# Editing a minibinder against the Hoeflea UPF0102 protein HOE425_333191

Target, UPF0102 protein HOE425_333191 from Hoeflea (possibly a single domain of it): MSAGDRLDRKRRSERKGRRAEWFAAMALMLKGYRIVALRYRTPLGEIDIVARKRDLIAFIEVKARRDLASGVDAVSYSAQRRIQAAGELFIGRQPASASLSWRHDIIVVSPWKWPVHLKDAF

Starting binder, a 79-residue minibinder with three helices: DREKKRRFLERFREFAREFLELDPGFDEEDREGFVAFMRDFARRAMREAEEDGEDIVEVGERLLRAFRRLRRAFRRERR

The predicted pose of the binder on its target:
């Protein structure tokens, strides 16, 4: 396998992962959210989608189901802590942060149905 | 009315075709899923606009602008 082939597979894998985030982001926009950031990275952690509706910031974790038999793994405690720490950094960098509220949500993306939005999941 | 609904659906169909052409990495399952998702999205958006008394053409243009911004963000995100 050549180096070019490995790079192409990595890029395809990254695009497939982003497609679930694409569907989640579109579902959020239908609900009136504005997408503020995709894959917001900090030294403390990464947030899949940062979305805003009025003064509410929703930090979104995207979970993909591949088929009807598959379950969706819970977000581990360590992942929750990293996401929460990254969210605090995001909030602290916003203008007028004292007027914001925020929430941690999960969106489950399935190939056979509309995405499911689990508000205040952790 | 019927003409506004037809224009709305046509705009979303055009967007879906453009999206699929710009990302040739979609496999057949992803393409089918995207088309189904966009169809369901358009139907839901029309229902909401009608229930809220909003002009569906204006709602559609707002959503399509947001989608174009989202597509640009995905392309700029290089790691």
């Amino acid at each position: 396998m050549s180096a070019g082939d490995r790079l192409d597979r990595k890029r395809r894998s990254e695009r497939k992962g982003r497609r679930a985030e694409w569907f989640a982001a579109m579902a959020l926009m239908l609900k009136g959210y504005r997408i503020v950031a995709l894959r917001y990275r900090t030294p403390l952690g990464e947030i899949d989608i940062v979305a805003r509706k009025r003064d509410l910031i929703a930090f979104i974790e995207v979970k993909a189901r591949r088929d009807l038999a598959s379950g969706v793994d819970a977000v581990s405690y360590s992942a929750q802590r990293r996401i929460q720490a990254a969210g605090e950094l995001f909030i602290g960098r916003q203008p007028a942060s004292a007027s914001l509220s925020w929430r941690h949500d999960i969106i489950v993306v399935s190939p056979w149905k509309w995405p499911v939005h689990l508000k205040d999941a952790f | 009315d019927r003409e506004k609904k037809r224009r709305f659906l046509e705009r979303f169909r055009e967007f879906a075709r453009e999206f699929l052409e710009l990302d040739p990495g979609f496999d057949e399952e992803d393409r089918e899923g995207f088309v189904a998702f966009m169809r369901d999205f358009a139907r839901r958006a029309m229902r909401e606009a009608e229930e809220d008394g909003e002009d569906i053409v204006e709602v559609g243009e707002r959503l399509l602008r947001a989608f174009r911004r989202l597509r640009r963000a995905f392309r700029r995100e290089r790691r």

The site centres on a target helix that runs from a charged end, with R15, R18, R19 and E21, into a hydrophobic stretch of W22, F23, A25, M26, M29 and L30. It is flanked by a strand carrying I35, A37 and L38, and by a loop carrying W114 and P115.

The binder's second helix lays F34, F37, M38, D40, F41 and R44 across the hydrophobic stretch and the W114 loop. Its third helix covers the strand side with F67, L70, F74 and E77. Binder F19, in the first helix, touches target W22, while binder D23, G25, F26 and D30 gather around target R19.

All the complexes here are modelled, and every binding outcome is predicted from them rather than measured. Each variant is built on the working design, the best one so far, and compared with it.

## 1. G to Y at position 25

Per the model, binding after G to Y at position 25 stays about level with the starting design. This loop glycine hydrogen-bonds to target R19 through its backbone. The tyrosine instead lies against target R18 and hydrogen-bonds to it, which looks like an even trade of one arginine for its neighbour. G25 stays.

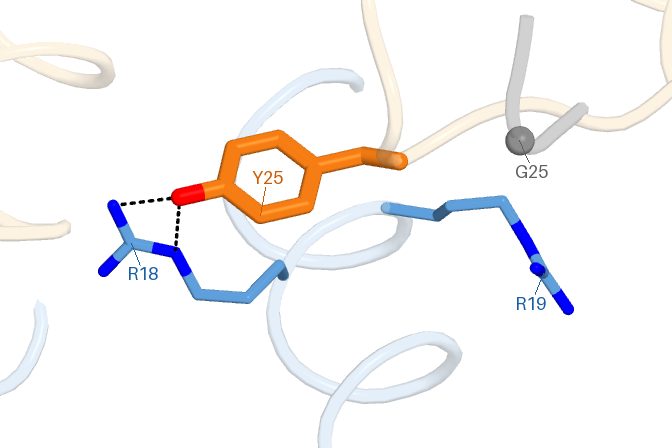
G to Y at position 25 beside target R18 and R19, with the old binder laid onto the new pose; in close-ups the old side chain is gray, the new one orange and target residues blue. Each close-up shows one of several predicted models, with close polar atoms joined by dashes; a bond that most other predictions lack is treated as absent in the text.

## 2. F to M at positions 37 and 41

The predicted effect of F to M at both 37 and 41 is negative. Both second-helix rings rest on target M26 and W114, with F37 also reaching F23 and P115, and F41 reaching L30. The variant cannot be placed reliably, so its contacts are unknown. Methionine is hydrophobic but flexible, and probably fills this space less well than a flat ring. Both phenylalanines stay.

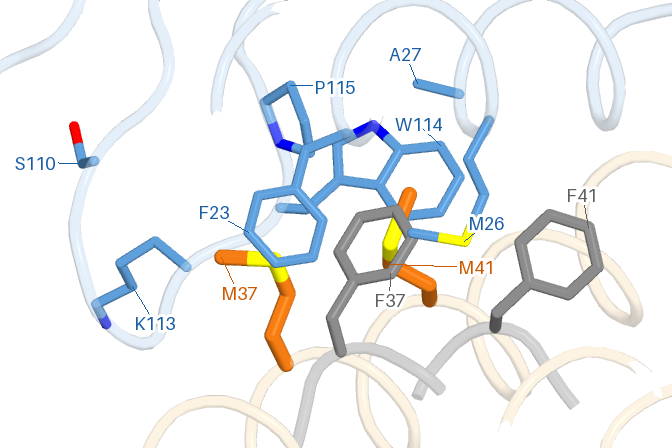
F to M at positions 37 and 41, with target F23, M26, W114 and P115.

## 3. F to V at position 37

With F to V at position 37 alone, the binder's predicted hold is far looser. The model finds no convincing arrangement for the pair. Valine is likely too short to bridge target F23 and M26 to W114 and P115 as the ring does, and its branched side chain is less comfortable in a helix. The edit is dropped.

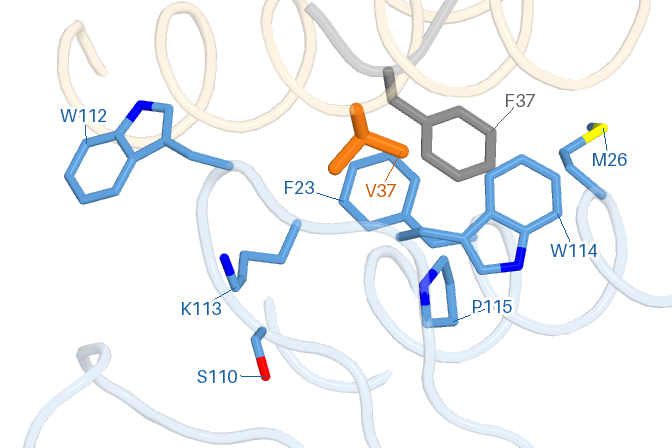
F to V at position 37 among target F23, M26, W114 and P115.

## 4. F to L at position 37 and R to A at position 44

Modelled binding moves sharply downward after F to L at position 37 with R to A at position 44. In the working design, R44 lies along target L30 and W114, so both edits take bulk away from the same tryptophan. That may explain the loss, but the variant's placement is uncertain and the two effects cannot be separated. Neither edit is kept.

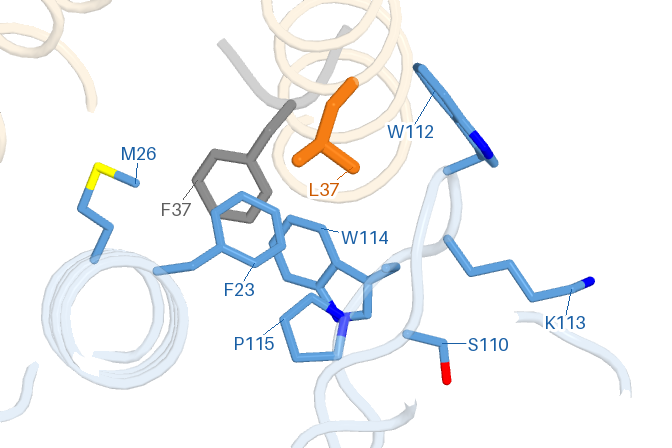
F to L at position 37, with target F23, M26, W114 and P115.

## 5. F to H at position 34 and R to I at position 79

The computed effect of F to H at position 34 with R to I at position 79 is strongly negative. F34, in the second helix, sits against target F23, whereas the terminal R79 has no lasting partner on the target. I suspect the more polar histidine suits that hydrophobic contact poorly, though there is no trustworthy complex or single edit to confirm it. The working design is unchanged.

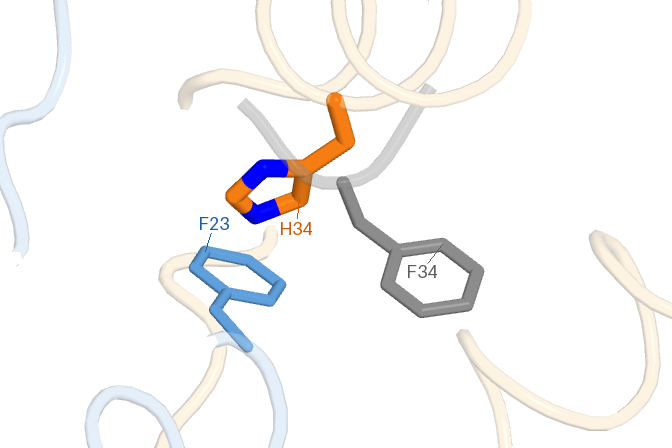
F to H at position 34 beside target F23, with the variant laid onto the earlier design's pose.

## 6. F to E at position 19 and F to M at position 37

Changing F to E at position 19 and F to M at position 37 loosens the predicted hold. The first edit puts a charge where a ring meets target W22, and the second again removes the ring between target F23 and W114. Either could cost packing, and the new contacts are too uncertain to read. Both edits are set aside.

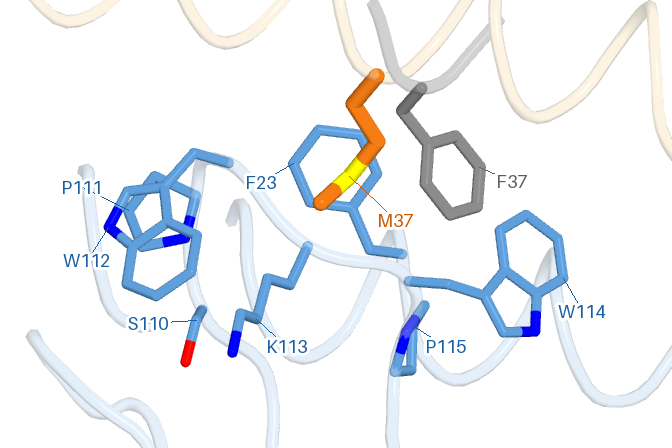
F to M at position 37, with target F23 and the segment from S110 to P115.

## 7. E to R at position 48

Per the model, binding moves upward after E to R at position 48. The glutamate, in the second helix, only grazes target L30. Arginine is longer and can donate hydrogen bonds, and it makes one to the backbone of L30, plausibly fastening this edge of the interface. Elsewhere, binder R71 comes to rest on target W22. This variant becomes the working design.

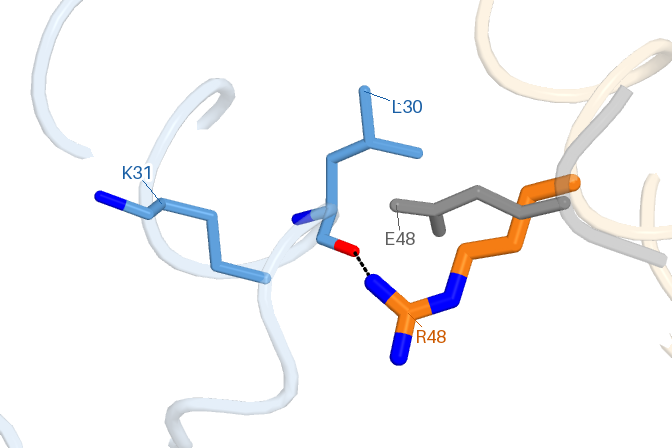
E to R at position 48, with target L30 and K31.

## 8. F to H at position 26 and R to P at position 44

The predicted effect of F to H at position 26 with R to P at position 44 is strongly negative. Loop residue F26 leans on target R19, and R44 on target L30 and W114; the variant has no dependable placement. Proline both removes the long side chain and tends to break a helix, so it is the likelier culprit, although the histidine may contribute. Neither is carried forward.

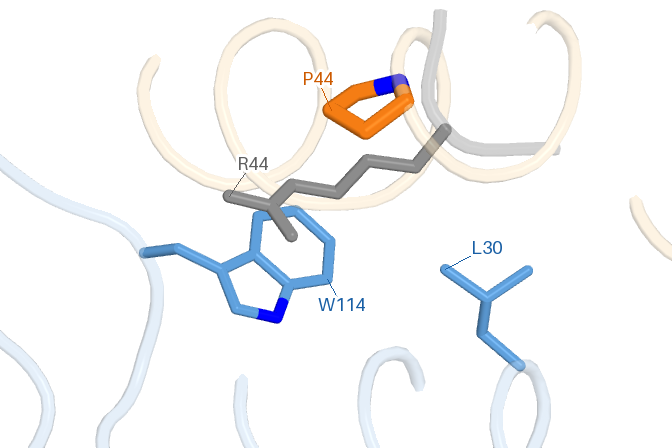
R to P at position 44 near target L30 and W114, with the variant laid onto the earlier design's pose.

## 9. R to K at position 44 and L to I at position 70

With R to K at position 44 and L to I at position 70, the expected hold is far looser. L70, in the third helix, fits between W22 and A25 of the target helix and I35 and L38 of the strand. Lysine preserves the charge of R44 and isoleucine the size of L70, so shape probably matters at one or both positions. The model offers no reliable complex to say which, and both edits are dropped.

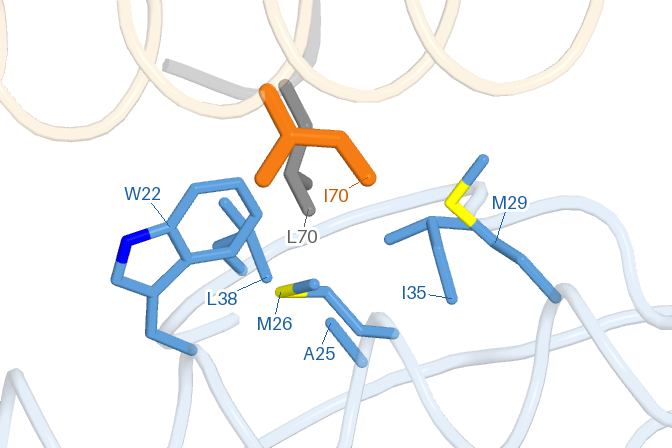
L to I at position 70 among target W22, A25, I35 and L38.

## 10. A to M at position 73

Modelled binding moves upward after A to M at position 73. The alanine, in the third helix, hardly reaches target L38. Methionine extends over I35, A37 and L38, and the gain likely comes from covering this hydrophobic strand surface. Binder F74 also picks up target R18, and binder E77 settles against L38. The working design now carries R48 and M73.

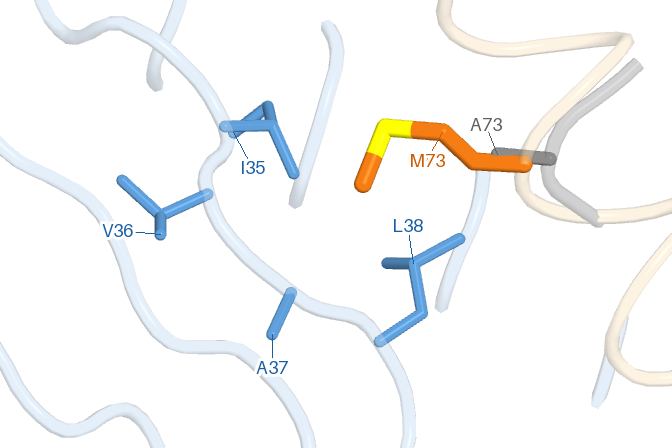
A to M at position 73, with target I35, V36, A37 and L38.

## 11. D to W at position 40 and F to Y at position 74

The computed effect of D to W at position 40 with F to Y at position 74 is strongly negative. D40 abuts target W114, while F74 lies among target R18, E21, W22 and L38. A bulky tryptophan could crowd the loop, or the added hydroxyl could fit badly, but without a credible complex both ideas are guesses. The working design keeps D40 and F74.

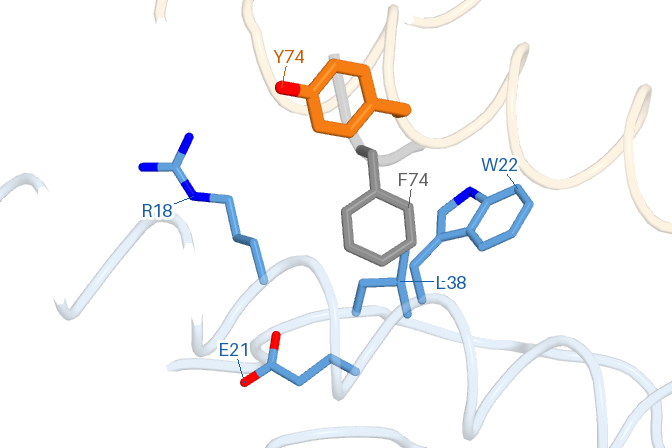
F to Y at position 74 among target R18, E21, W22 and L38.

## 12. F to Y at position 26

Changing F to Y at position 26 leaves the predicted hold about the same. The loop ring moves from target R19 to R15. Meanwhile binder D30 loses its packing against R19 and gains a salt bridge to target K16. The contacts seem to be redistributed over this basic surface with little net benefit, and F26 stays.

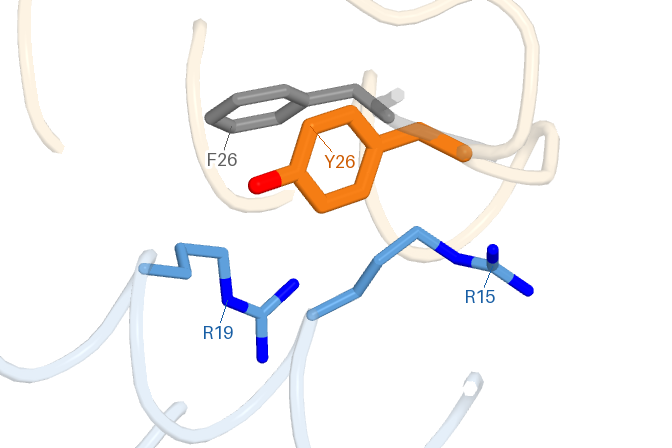
F to Y at position 26, with target R15 and R19.

## 13. F to M at position 74

Per the model, binding moves neither clearly up nor down after F to M at position 74. Methionine keeps the contacts with target E21, W22 and L38 and gives up R18. A sizeable hydrophobic side chain appears sufficient here, even without a ring. With nothing gained, F74 remains.

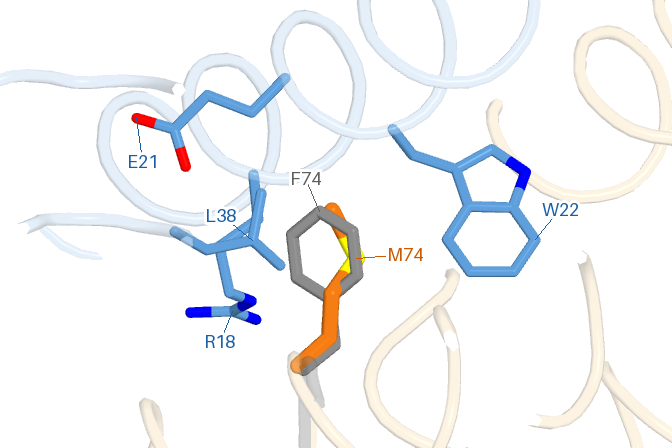
F to M at position 74, with target R18, E21, W22 and L38.

## 14. F to P at position 67

The predicted effect of F to P at position 67 is strongly negative. F67 covers target M26 and M29, while proline reaches only M26. Further along the third helix, M73 loses target I35 and A37, and E77 loses L38, which suggests that proline distorts the helix or its seating on the strand. A new contact between binder E32 and target W112 evidently does not compensate. The edit is dropped.

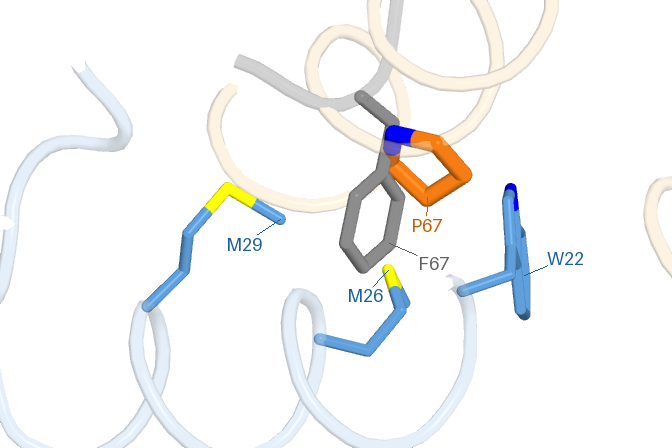
F to P at position 67, with target W22, M26 and M29.

## 15. F to I at position 41 and L to Q at position 70

With F to I at position 41 and L to Q at position 70, the modelled hold is looser. Isoleucine retains target M26 and W114 but misses L30. Glutamine touches target W22 and M29, giving up A25, I35 and L38, and binder M73 slips off A37.

There are gains too: binder G25 hydrogen-bonds to target R19, D30 pairs with target K16, F34 meets target M26, and R78 is no longer near the like-charged target R18. The lost hydrophobic packing seems to outweigh these, though neither edit can be singled out. Neither is kept.

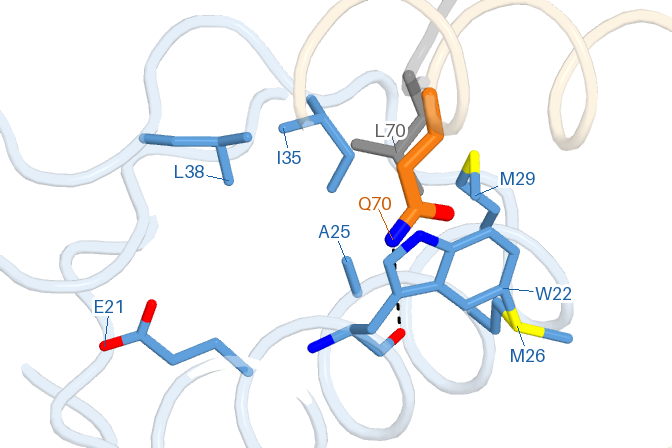
L to Q at position 70 among target W22, A25, M29, I35 and L38.

## 16. E to R at position 29

Predicted binding stays about level after E to R at position 29. This second-helix glutamate only brushes target R19, and the arginine finds no stable partner. The position is probably too peripheral for even a charge reversal to matter. E29 stays.

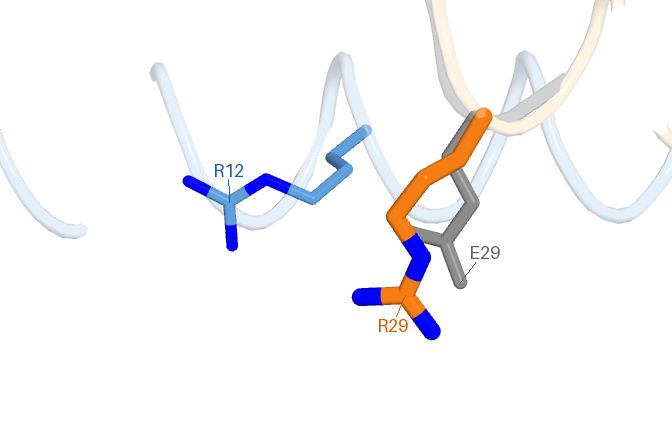
E to R at position 29, with target R12.

## 17. F to Y at position 19 and L to F at position 63

The computed effect of F to Y at position 19 with L to F at position 63 is positive. Tyrosine keeps the ring against target W22 and adds a hydrogen bond to it. In the third helix, where leucine scarcely meets target M29, phenylalanine covers M29 and L30. Binder F67 gains target W22 as R71 leaves it, and R48 no longer sits near the like-charged target K53. Both edits look useful, but their shares are unknown. They enter the working design together.

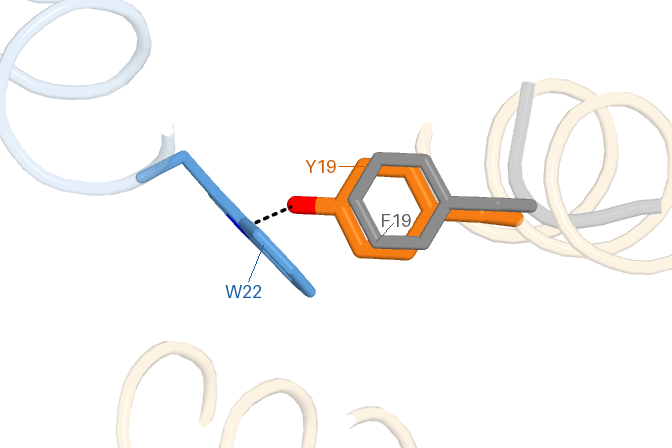
F to Y at position 19 beside target W22.

## The final design

The best design is variant 17: DREKKRRFLERFREFAREYLELDPGFDEEDREGFVAFMRDFARRAMRRAEEDGEDIVEVGERFLRAFRRLRRMFRRERR

It carries F to Y at position 19, E to R at position 48, L to F at position 63 and A to M at position 73. It is predicted to bind far better than the start, and its interface is modelled with confidence.

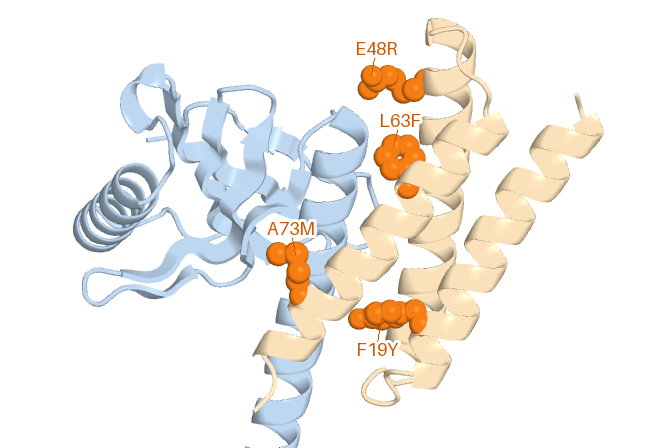
The whole final complex, with the target pale blue, the binder pale orange and side chains that differ from the start as orange spheres.

## What this target wants from a binder

The predictions favor a core of large hydrophobic side chains over the target helix from W22 to L30. The clearest case is binder F37, between target F23 and W114: every variant that replaces it fares worse, including valine alone. F34, F41, R44 and L70 also look worth keeping, though that evidence comes from paired edits. F67 covers the target's M26 and M29, and position 74 accepts phenylalanine or methionine.

Predicted gains come from keeping that core and reaching further at its rim, with arginine at 48 to bond to the backbone of target L30 and methionine at 73 to cover the strand. As a pair, tyrosine at 19 against target W22 and phenylalanine at 63 over M29 and L30 also help. The single edits at 25, 26 and 29, facing the target's arginines, make little difference.

The predictions argue against proline in the contacting helices and against smaller or more polar side chains in the core. Even conservative edits deserve caution there, as lysine at 44 together with isoleucine at 70 shows.